# Side-chain changes in an antibody Fv designed against HlyU

Target, the transcriptional activator HlyU from Pseudomonadota (possibly one domain of it): MSLFSSIKSIFSSAPSSPKEPEILPSEEYQGFTITPAPIQEDGGYRVNGLITKGDRQHDFIRADMLPSSDSCGVEMVRKAKQMIDQQGDGIF

Starting Fv: VH: EVQLVESGGGLVQPGGSLRLSCAASGFTDDSHDTHWVRQAPGKGLEWVARINPEYGVARYADSVKGRFTISADTSKNTAYLQMNSLRAEDTAVYYCARDDDGERGGSNGLEYWGQGTLVTVSS VL: DIQMTQSPSSLSASVGDRVTITCRASQDLSLLSRNLLAWYQQKPGKAPKLLIYWASSLQSGVPSRFSGSGSGTDFTLTISSLQPEDFATYYCQQYLSSIFTFGQGTKVEIK

A model of the two together, with the target as the first chain:
Amino acid sequence: MSLFSSIKSIFSSAPSSPKEPEILPSEEYQGFTITPAPIQEDGGYRVNGLITKGDRQHDFIRADMLPSSDSCGVEMVRKAKQMIDQQGDGIF
Amino acid sequence: EVQLVESGGGLVQPGGSLRLSCAASGFTDDSHDTHWVRQAPGKGLEWVARINPEYGVARYADSVKGRFTISADTSKNTAYLQMNSLRAEDTAVYYCARDDDGERGGSNGLEYWGQGTLVTVSS
Amino acid sequence: DIQMTQSPSSLSASVGDRVTITCRASQDLSLLSRNLLAWYQQKPGKAPKLLIYWASSLQSGVPSRFSGSGSGTDFTLTISSLQPEDFATYYCQQYLSSIFTFGQGTKVEIK
Repeated sequence: MSLFSSIKSIFSSAPSSPKEPEILPSEEYQGFTITPAPIQEDGGYRVNGLITKGDRQHDFIRADMLPSSDSCGVEMVRKAKQMIDQQGDGIF
Repeated sequence: EVQLVESGGGLVQPGGSLRLSCAASGFTDDSHDTHWVRQAPGKGLEWVARINPEYGVARYADSVKGRFTISADTSKNTAYLQMNSLRAEDTAVYYCARDDDGERGGSNGLEYWGQGTLVTVSS
Repeated sequence: DIQMTQSPSSLSASVGDRVTITCRASQDLSLLSRNLLAWYQQKPGKAPKLLIYWASSLQSGVPSRFSGSGSGTDFTLTISSLQPEDFATYYCQQYLSSIFTFGQGTKVEIK
């Protein structure tokens, strides 16, 4: 649900408002879907994304800044897997 | 049980250099950024610097840019703050802290703190 | 940088009183329906302790008499019934930016 909203926002606005997530390819992990969605900000990209399982959703918002959207995607996935390993469905 | 232990504080003359260490133990993962936060005597908290240990990306407060360098050695679970060109206004207790990676809400503020190390810059 | 302004600078209150501390940010702290603001307690000679994250979420182990509220640029920390151990200085802090900033602090003194 939130991914569709984010895509619409990207199409409708100029890039002067960096709070719109950039959706990267999602990855399946232990029944969870991990979708990186870095946000371009001054000086780099914020680590951000979404973890879903069925109708349940976890907003993965960090203050971490990295130099590229790809590095943010890799880092988001790495951290999400650690969280899932430690908490399982308890992240919802 | 998690711990952060700062070391390396002491008395130094203006213009001098000092290197602080922040040793971490008991953490089950390596996803936490390390931050330095300082507090001058009788004053409030001032954020100083942070580093992402995986990519080595660092950010600094304007008050220390060009003089302080934060670094990390993930193999030792230790972060460092190299302080050069020290001034009297750098006198403070320096805390290391780590952000909270782990609860159901995701990223949080600074959950983990050391007890601080005193840096005194005096002629 | 994002400026954080707390009010009041200090206050005196009795045990059992309801205490409120306000924090104003120089820009909107919301991102994707979350307000990226934290509250800390610091007792003399001790490191700060995280109380509230996401503006209103209570950190594990923190007594339920503490609560946070607000959104956007205006935030409040409330202590519903002040206890003797709540004598401390309280700080708000934004973490929307990767450059963190703290408010100047509010000292709470018990009468």

The site centred on a target strand running from His58 to Arg62 and the loop after it, Ala63 to Pro67. Ile39, Arg46 and Asn48 lay on nearby strands, and a helix presented Arg78, Lys79 and Met83.

Binder residues carry H: or L: for the heavy or light chain, and target residues have no prefix. Numbering is sequential along each chain and follows no antibody scheme. All structures and binding outcomes here were predicted computationally, and none was measured. Each step was made on, and compared with, the best design up to that point, called the working design. Changes were carried forward only where stated.

## 1. L:Ser33Arg/L:Leu36Ile

In CDR-L1, L:Ser33 grazed Asp59, while L:Leu36 grazed Arg46 and Ile61. The pair was predicted to be tolerated, without gain. The arginine only brushed Gln57 and Asp59, forming no salt bridge, and the isoleucine brushed Arg46. Both probably remained too peripheral to matter.

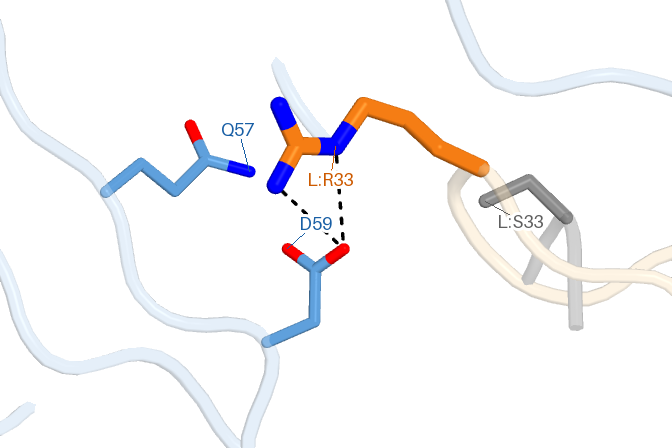
L:Ser33Arg beside Gln57 and Asp59, with the old side chain in gray, the new one in orange and target residues in blue. Only one of the repeated predictions is pictured each time, with dashes for its possible hydrogen bonds; some don't hold up in repeat predictions, and the text doesn't count them.

## 2. L:Leu32Asp

L:Leu32 rested against Ile61. With aspartate there, the Fv was predicted to bind worse and could not be placed reliably on the target. A short, charged side chain was probably a poor partner for the hydrophobic isoleucine, especially near acidic Asp59.

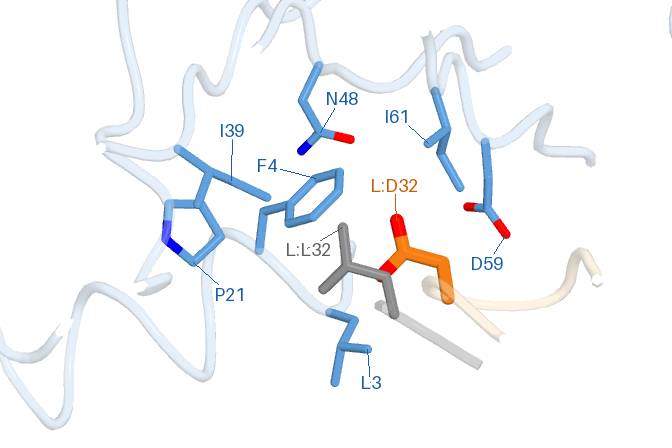
L:Leu32Asp with Ile39, Asn48, Asp59 and Ile61.

## 3. L:Tyr95Gly

L:Tyr95, in CDR-L3, made glancing contact with Arg46 and Ala63. Removing its side chain left predicted binding about the same. Glycine still skimmed Arg46, and the tyrosine ring had apparently contributed little.

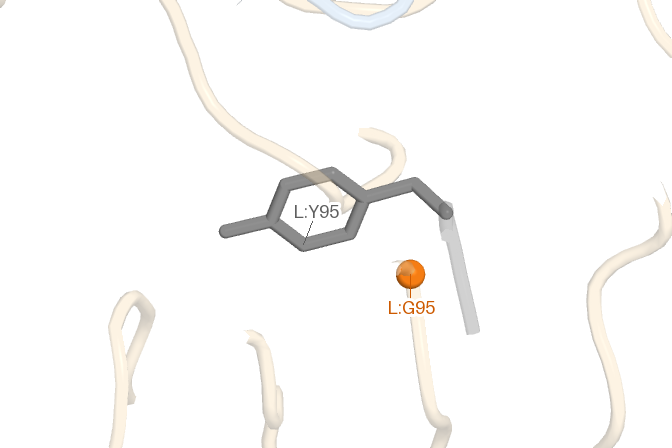
L:Tyr95Gly, with no target residue near enough to draw.

## 4. H:Tyr55Lys/H:Gly105Leu

H:Tyr55, in CDR-H2, lay against Leu66, Ser71 and Glu75 and hydrogen-bonded to the Ser71 backbone. H:Gly105, in CDR-H3, just reached His58. The combination was predicted to be damaging, and no dependable pose emerged. Either lost aromatic packing or added bulk at the glycine could have been responsible.

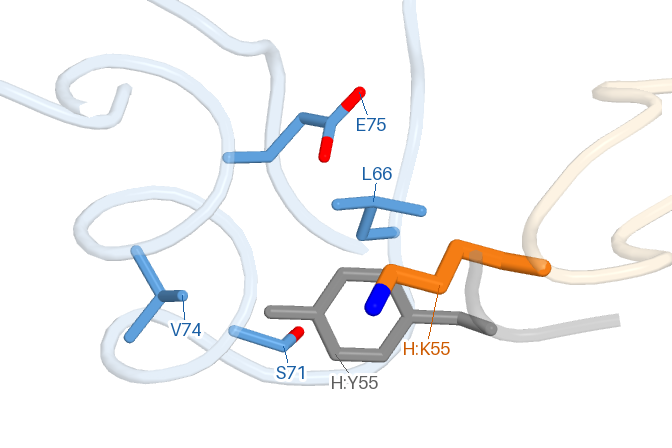
H:Tyr55Lys with Leu66, Ser71, Val74 and Glu75.

## 5. H:Gly106Ser/L:Arg34Lys

H:Gly106 lightly touched Met83, and L:Arg34 leaned on Ile61. This variant was predicted to bind better and became the working design.

The serine hydrogen-bonded to the backbone of Asp59 and Ile61 and packed against Ile61, a contact the lysine also kept. Elsewhere, H:Asp29 gained a salt bridge to Lys79, H:His32 bonded to Arg62 and H:Asp33 to the Met65 backbone, although some packing on Glu75 and Ala63 was lost. The new hydroxyl plausibly fastened CDR-H3 to the strand, but neither change was tested alone.

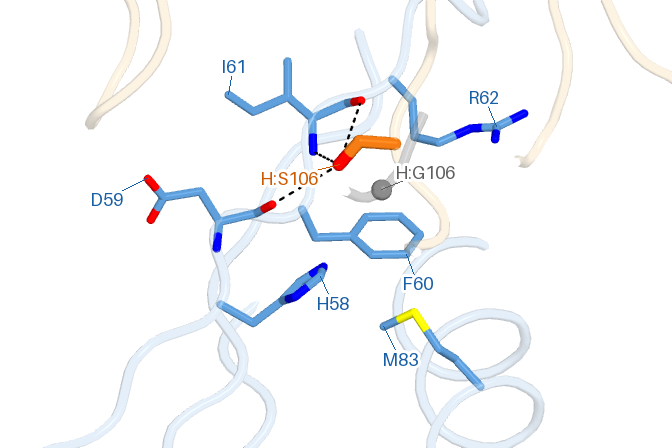
H:Gly106Ser with the His58 to Arg62 strand and Met83.

## 6. H:Ser107Gln/L:Gln27Ser

H:Ser107 paired backbone to backbone with Ile61, packed against Arg62 and Ala63, and hydrogen-bonded to the Ala63 backbone. L:Gln27 grazed Ser16. Predicted binding worsened. The pose shifted, the new glutamine merely brushed Ile61 and Arg62, and L:Ser27 found no lasting partner. Glutamine may have been too long to let the two backbones meet.

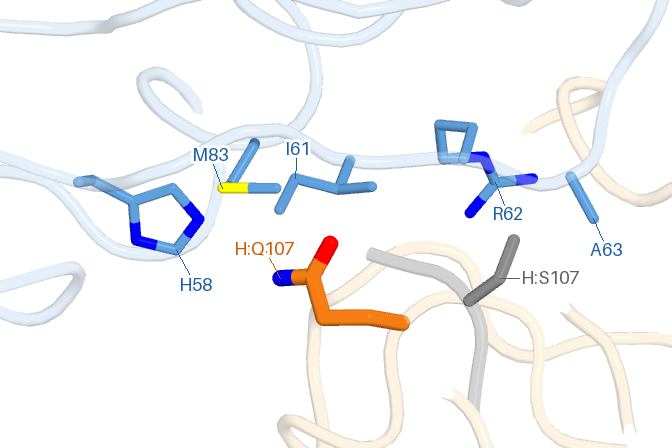
H:Ser107Gln with Ile61, Arg62 and Ala63.

## 7. H:Asp29Ile/H:Asp30Tyr/H:Arg50Trp/L:Ser33Ala

H:Asp29 formed a salt bridge with Lys79, H:Arg50 bonded to the Ala63 backbone, and L:Ser33 now bonded to Asp59. H:Asp30 had no stable contact. The set was predicted to be severely damaging and gave no reliable pose. Removing several polar contacts at once was a likely cause.

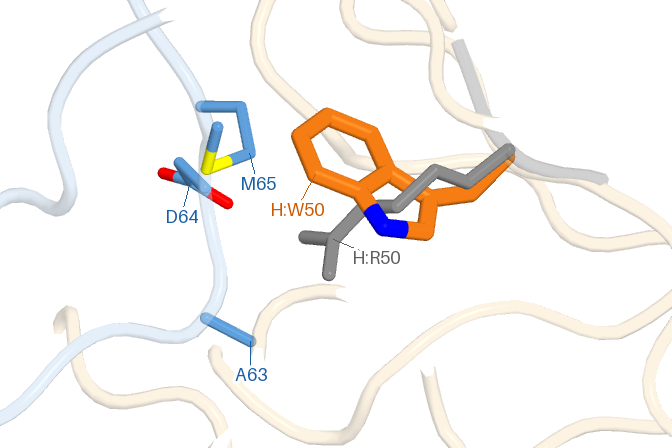
H:Arg50Trp laid onto the earlier design's pose, with Ala63, Asp64 and Met65.

## 8. H:Arg50Lys/H:Ser107Lys

Both original residues hydrogen-bonded to the Ala63 backbone, and H:Ser107 also paired with Ile61. The double-lysine variant was predicted to bind far worse, with its placement uncertain. A long cation at H:107 might have fitted poorly beside Arg62, although its effect could not be separated from that of H:Lys50.

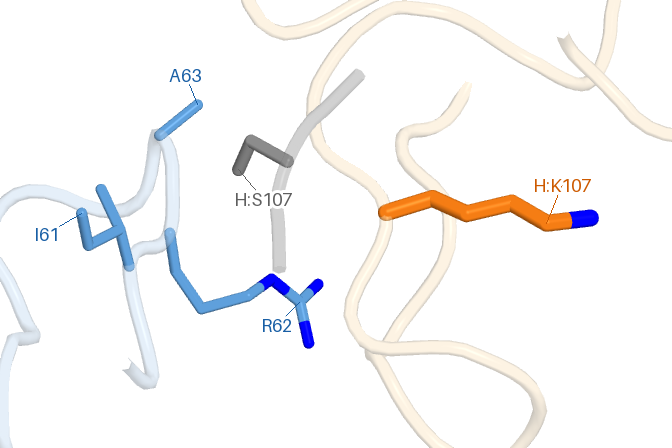
H:Ser107Lys with Ile61, Arg62 and Ala63.

## 9. H:Arg50Glu/H:Asp99Glu/H:Gly105Ala/H:Ser107Thr

H:Arg50 and H:Ser107 held the Ala63 backbone, H:Asp99 sat near the like charge of Asp64, and the H:Gly105 backbone bonded to Arg62. Together the changes were predicted to be damaging.

Threonine preserved the serine's contacts, but the pose moved and alanine lost the Arg62 bond. H:Glu99 formed a salt bridge with Arg62, yet both glutamates lay close to Asp64. Crowded negative charge may have outweighed the new bridge.

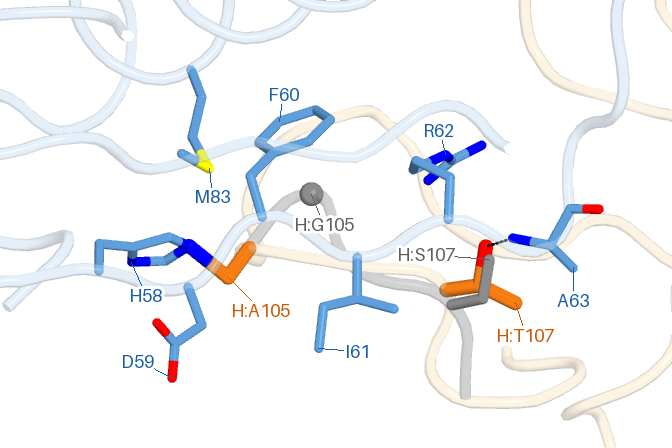
H:Ser107Thr and H:Gly105Ala with His58 to Ala63 and Met83.

## 10. H:Val57Phe

H:Val57, in CDR-H2, sat against Met65, Leu66 and Pro67. The phenylalanine variant was predicted to bind worse. Its ring kept those contacts and reached Gly43 and Gly44, but H:Arg59 lost its packing on Asp42, and hydrogen bonds to Met65 and Arg62 disappeared. The extra bulk seemed to disturb the rest of the interface.

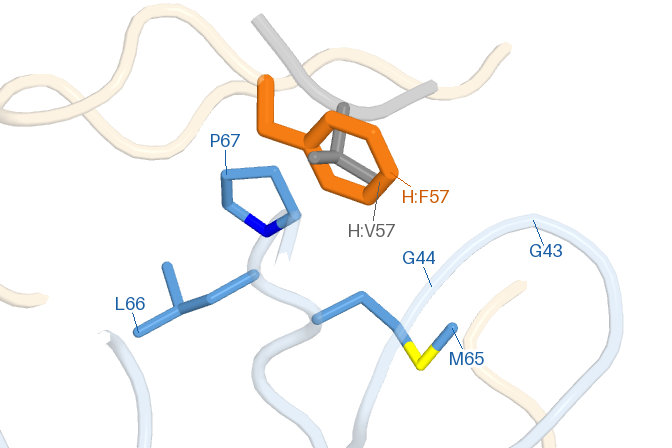
H:Val57Phe with Gly43, Gly44, Met65, Leu66 and Pro67.

## 11. H:Arg104His

H:Arg104 lay against His58, bonded to it through its own backbone, and also bonded to the Ile91 backbone. Histidine was predicted to be tolerated. Of those contacts only the backbone bond to His58 survived, suggesting that the arginine side chain was dispensable.

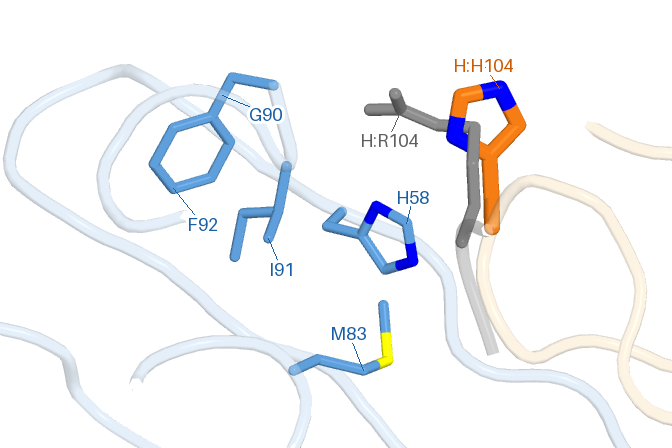
H:Arg104His with His58, Met83 and Ile91.

## 12. L:Leu31Met

L:Leu31 covered Ile39 and Ile61. Methionine made little difference to predicted binding. It touched the same isoleucines, so this patch appeared to accept either hydrophobic side chain.

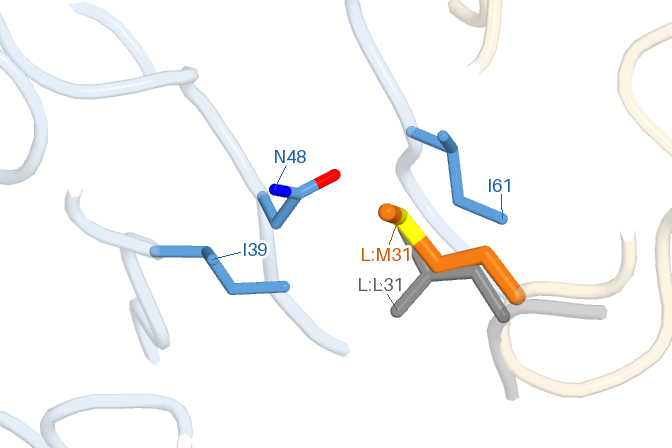
L:Leu31Met with Ile39, Asn48 and Ile61.

## 13. H:Asp30Lys/H:Arg104Phe/H:Gly105Trp/L:Ser97Gln

H:Asp30 had no regular partner, H:Arg104 engaged His58 and Ile91, H:Gly105 bonded to Arg62, and L:Ser97 skimmed Glu41 and Arg46. The variant was predicted to bind worse.

Phenylalanine retained the His58 contacts, and tryptophan kept the Arg62 bond while adding packing on Lys79, Gln82 and Met83. Hydrogen bonds to Ile91 and Met65 were lost, but the contacts did not clearly explain the result.

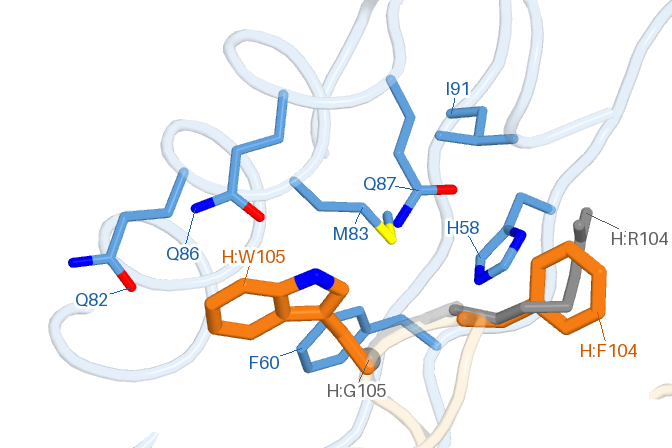
H:Gly105Trp and H:Arg104Phe with His58, Gln82, Met83 and Ile91.

## 14. H:Arg104Gly/H:Asn108Ile/L:Leu32Tyr/L:Tyr95Trp

H:Arg104 contacted His58 and Ile91, whereas H:Asn108 touched nothing consistently. L:Leu32 lay against Leu50, Asp59 and Ile61, and the L:Tyr95 backbone bonded to Arg46. The set was predicted to be strongly advantageous, and all four changes entered the working design.

Tryptophan kept the Arg46 bond and added packing on Ile61 and Ala63, while tyrosine covered Asp59 and Ile61. The glycine backbone bonded to His58 and Gln87, L:Lys34 gained a bond to the Asp59 backbone, and H:Ile108 remained unengaged. Fuller aromatic cover around Ile61 and a more flexible CDR-H3 were both plausible reasons, though no change was isolated.

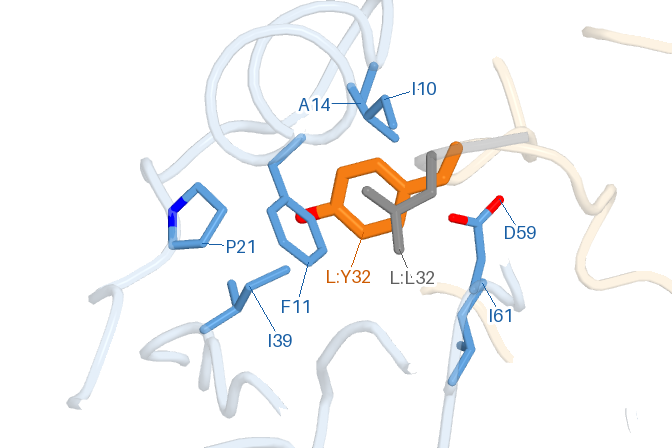
L:Leu32Tyr with Pro21, Ile39, Asp59 and Ile61.

## 15. H:Arg50His/H:Asp101Glu

H:Arg50 bonded to the Ala63 backbone, and H:Asp101 formed salt bridges with Arg62 and Lys79. The pair was predicted to be neutral. Histidine packed against Met65 instead, and glutamate kept only the Lys79 bridge. A new salt bridge from H:Arg59 to Glu41 may have helped offset the losses.

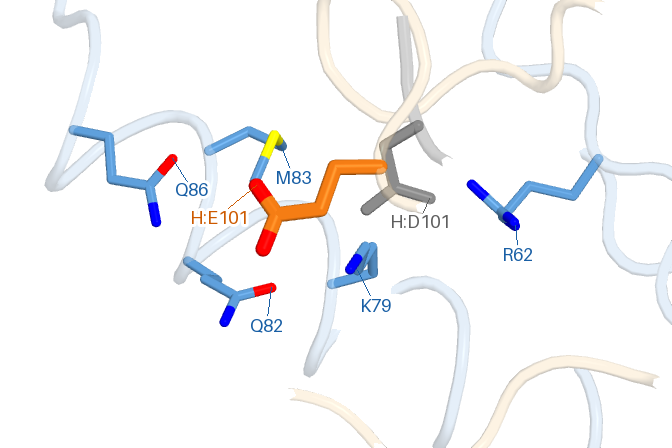
H:Asp101Glu with Arg62, Lys79 and Met83.

## 16. H:Glu103Pro

H:Glu103 had only marginal contact with His58 and Gln87. Proline was predicted to be advantageous and was carried forward. Its backbone hydrogen-bonded to His58, and H:His32 gained contacts with Arg62, Asp64 and Lys79, although H:Gly104 released Gln87 and H:Ser106 lost its packing on Ile61. Proline restricts the backbone and may have steadied a loop shape suited to the strand.

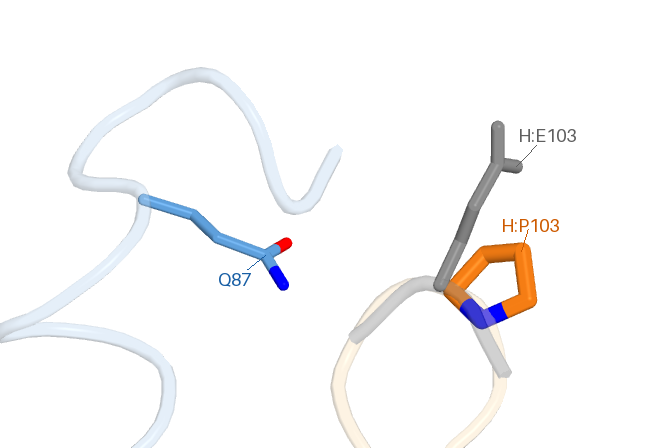
H:Glu103Pro with Gln87.

## 17. H:Asp99Asn/H:Pro103Ile/H:Gly105Asp/H:Ser106Pro

H:Asp99 formed a salt bridge with Arg62 near Asp64. The backbones of H:Pro103 and H:Gly105 bonded to His58 and Arg62 respectively, and H:Ser106 bonded to His58, Asp59 and Ile61. Predicted binding became far worse.

All those bonds vanished. Isoleucine lay against Gln82, Met83 and Gln86, the new proline rested on Arg62, and the other two residues hardly reached the target. The new packing apparently could not replace the polar network along the strand.

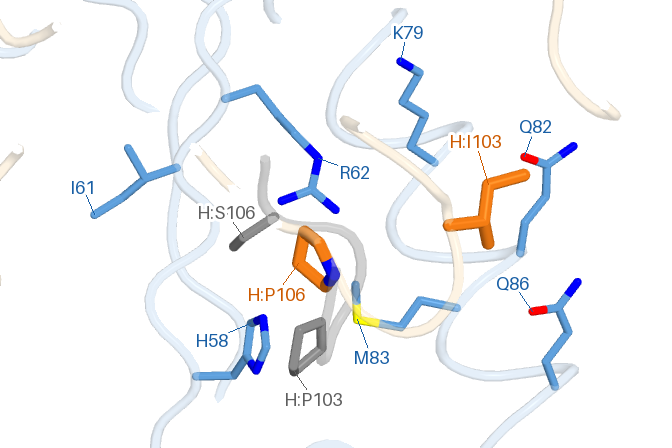
H:Ser106Pro and H:Pro103Ile with His58, Ile61, Arg62, Gln82, Met83 and Gln86.

## 18. L:Leu29Ile

L:Leu29, in CDR-L1, made no persistent target contact. The change was predicted to be tolerated. Isoleucine made none either, which probably explained the lack of effect.

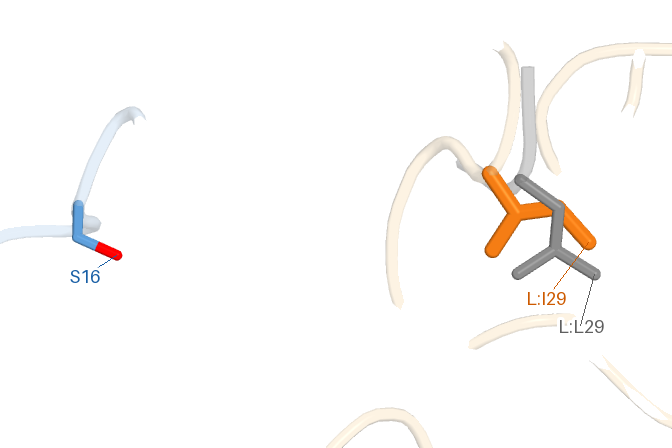
L:Leu29Ile with Ser16.

## The final design

The best design came from step 16 and was predicted to bind far better than the start, with a confidently modelled interface. It carried H:Glu103Pro/H:Arg104Gly/H:Gly106Ser/H:Asn108Ile and L:Leu32Tyr/L:Arg34Lys/L:Tyr95Trp.

Final Fv: VH: EVQLVESGGGLVQPGGSLRLSCAASGFTDDSHDTHWVRQAPGKGLEWVARINPEYGVARYADSVKGRFTISADTSKNTAYLQMNSLRAEDTAVYYCARDDDGPGGSSIGLEYWGQGTLVTVSS VL: DIQMTQSPSSLSASVGDRVTITCRASQDLSLYSKNLLAWYQQKPGKAPKLLIYWASSLQSGVPSRFSGSGSGTDFTLTISSLQPEDFATYYCQQWLSSIFTFGQGTKVEIK

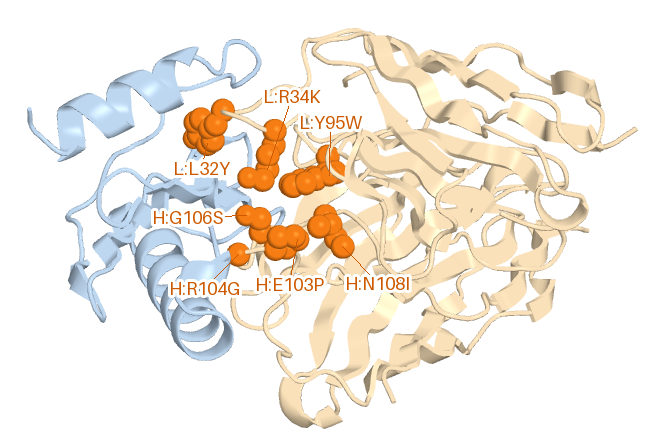
The whole final complex, with the target in pale blue, the binder in pale orange and side chains that differ from the start as orange spheres.

## What HlyU wants from a binder

The predictions favored a CDR-H3 that hydrogen-bonded along His58 to Ala63, with proline at H:103, glycine at H:105 and serines at H:106 and H:107. H:104 needed no side chain. Around Ile39, Ile61 and Ala63 they favored hydrophobic cover, from leucine or methionine at L:31 and, in the best design, aromatics at L:32 and L:95. H:Tyr55 and a compact H:Val57 covered Met65 to Pro67, while aspartates at H:29, H:99 and H:101 met the basic Arg62, Arg78 and Lys79.

The predictions disfavored aspartate at L:32 and phenylalanine at H:57. On the weaker evidence of combined changes, they also argued against long side chains at H:107, replacing H:Gly105, adding acid near Asp64, and trading hydrogen bonds along the strand for extra packing.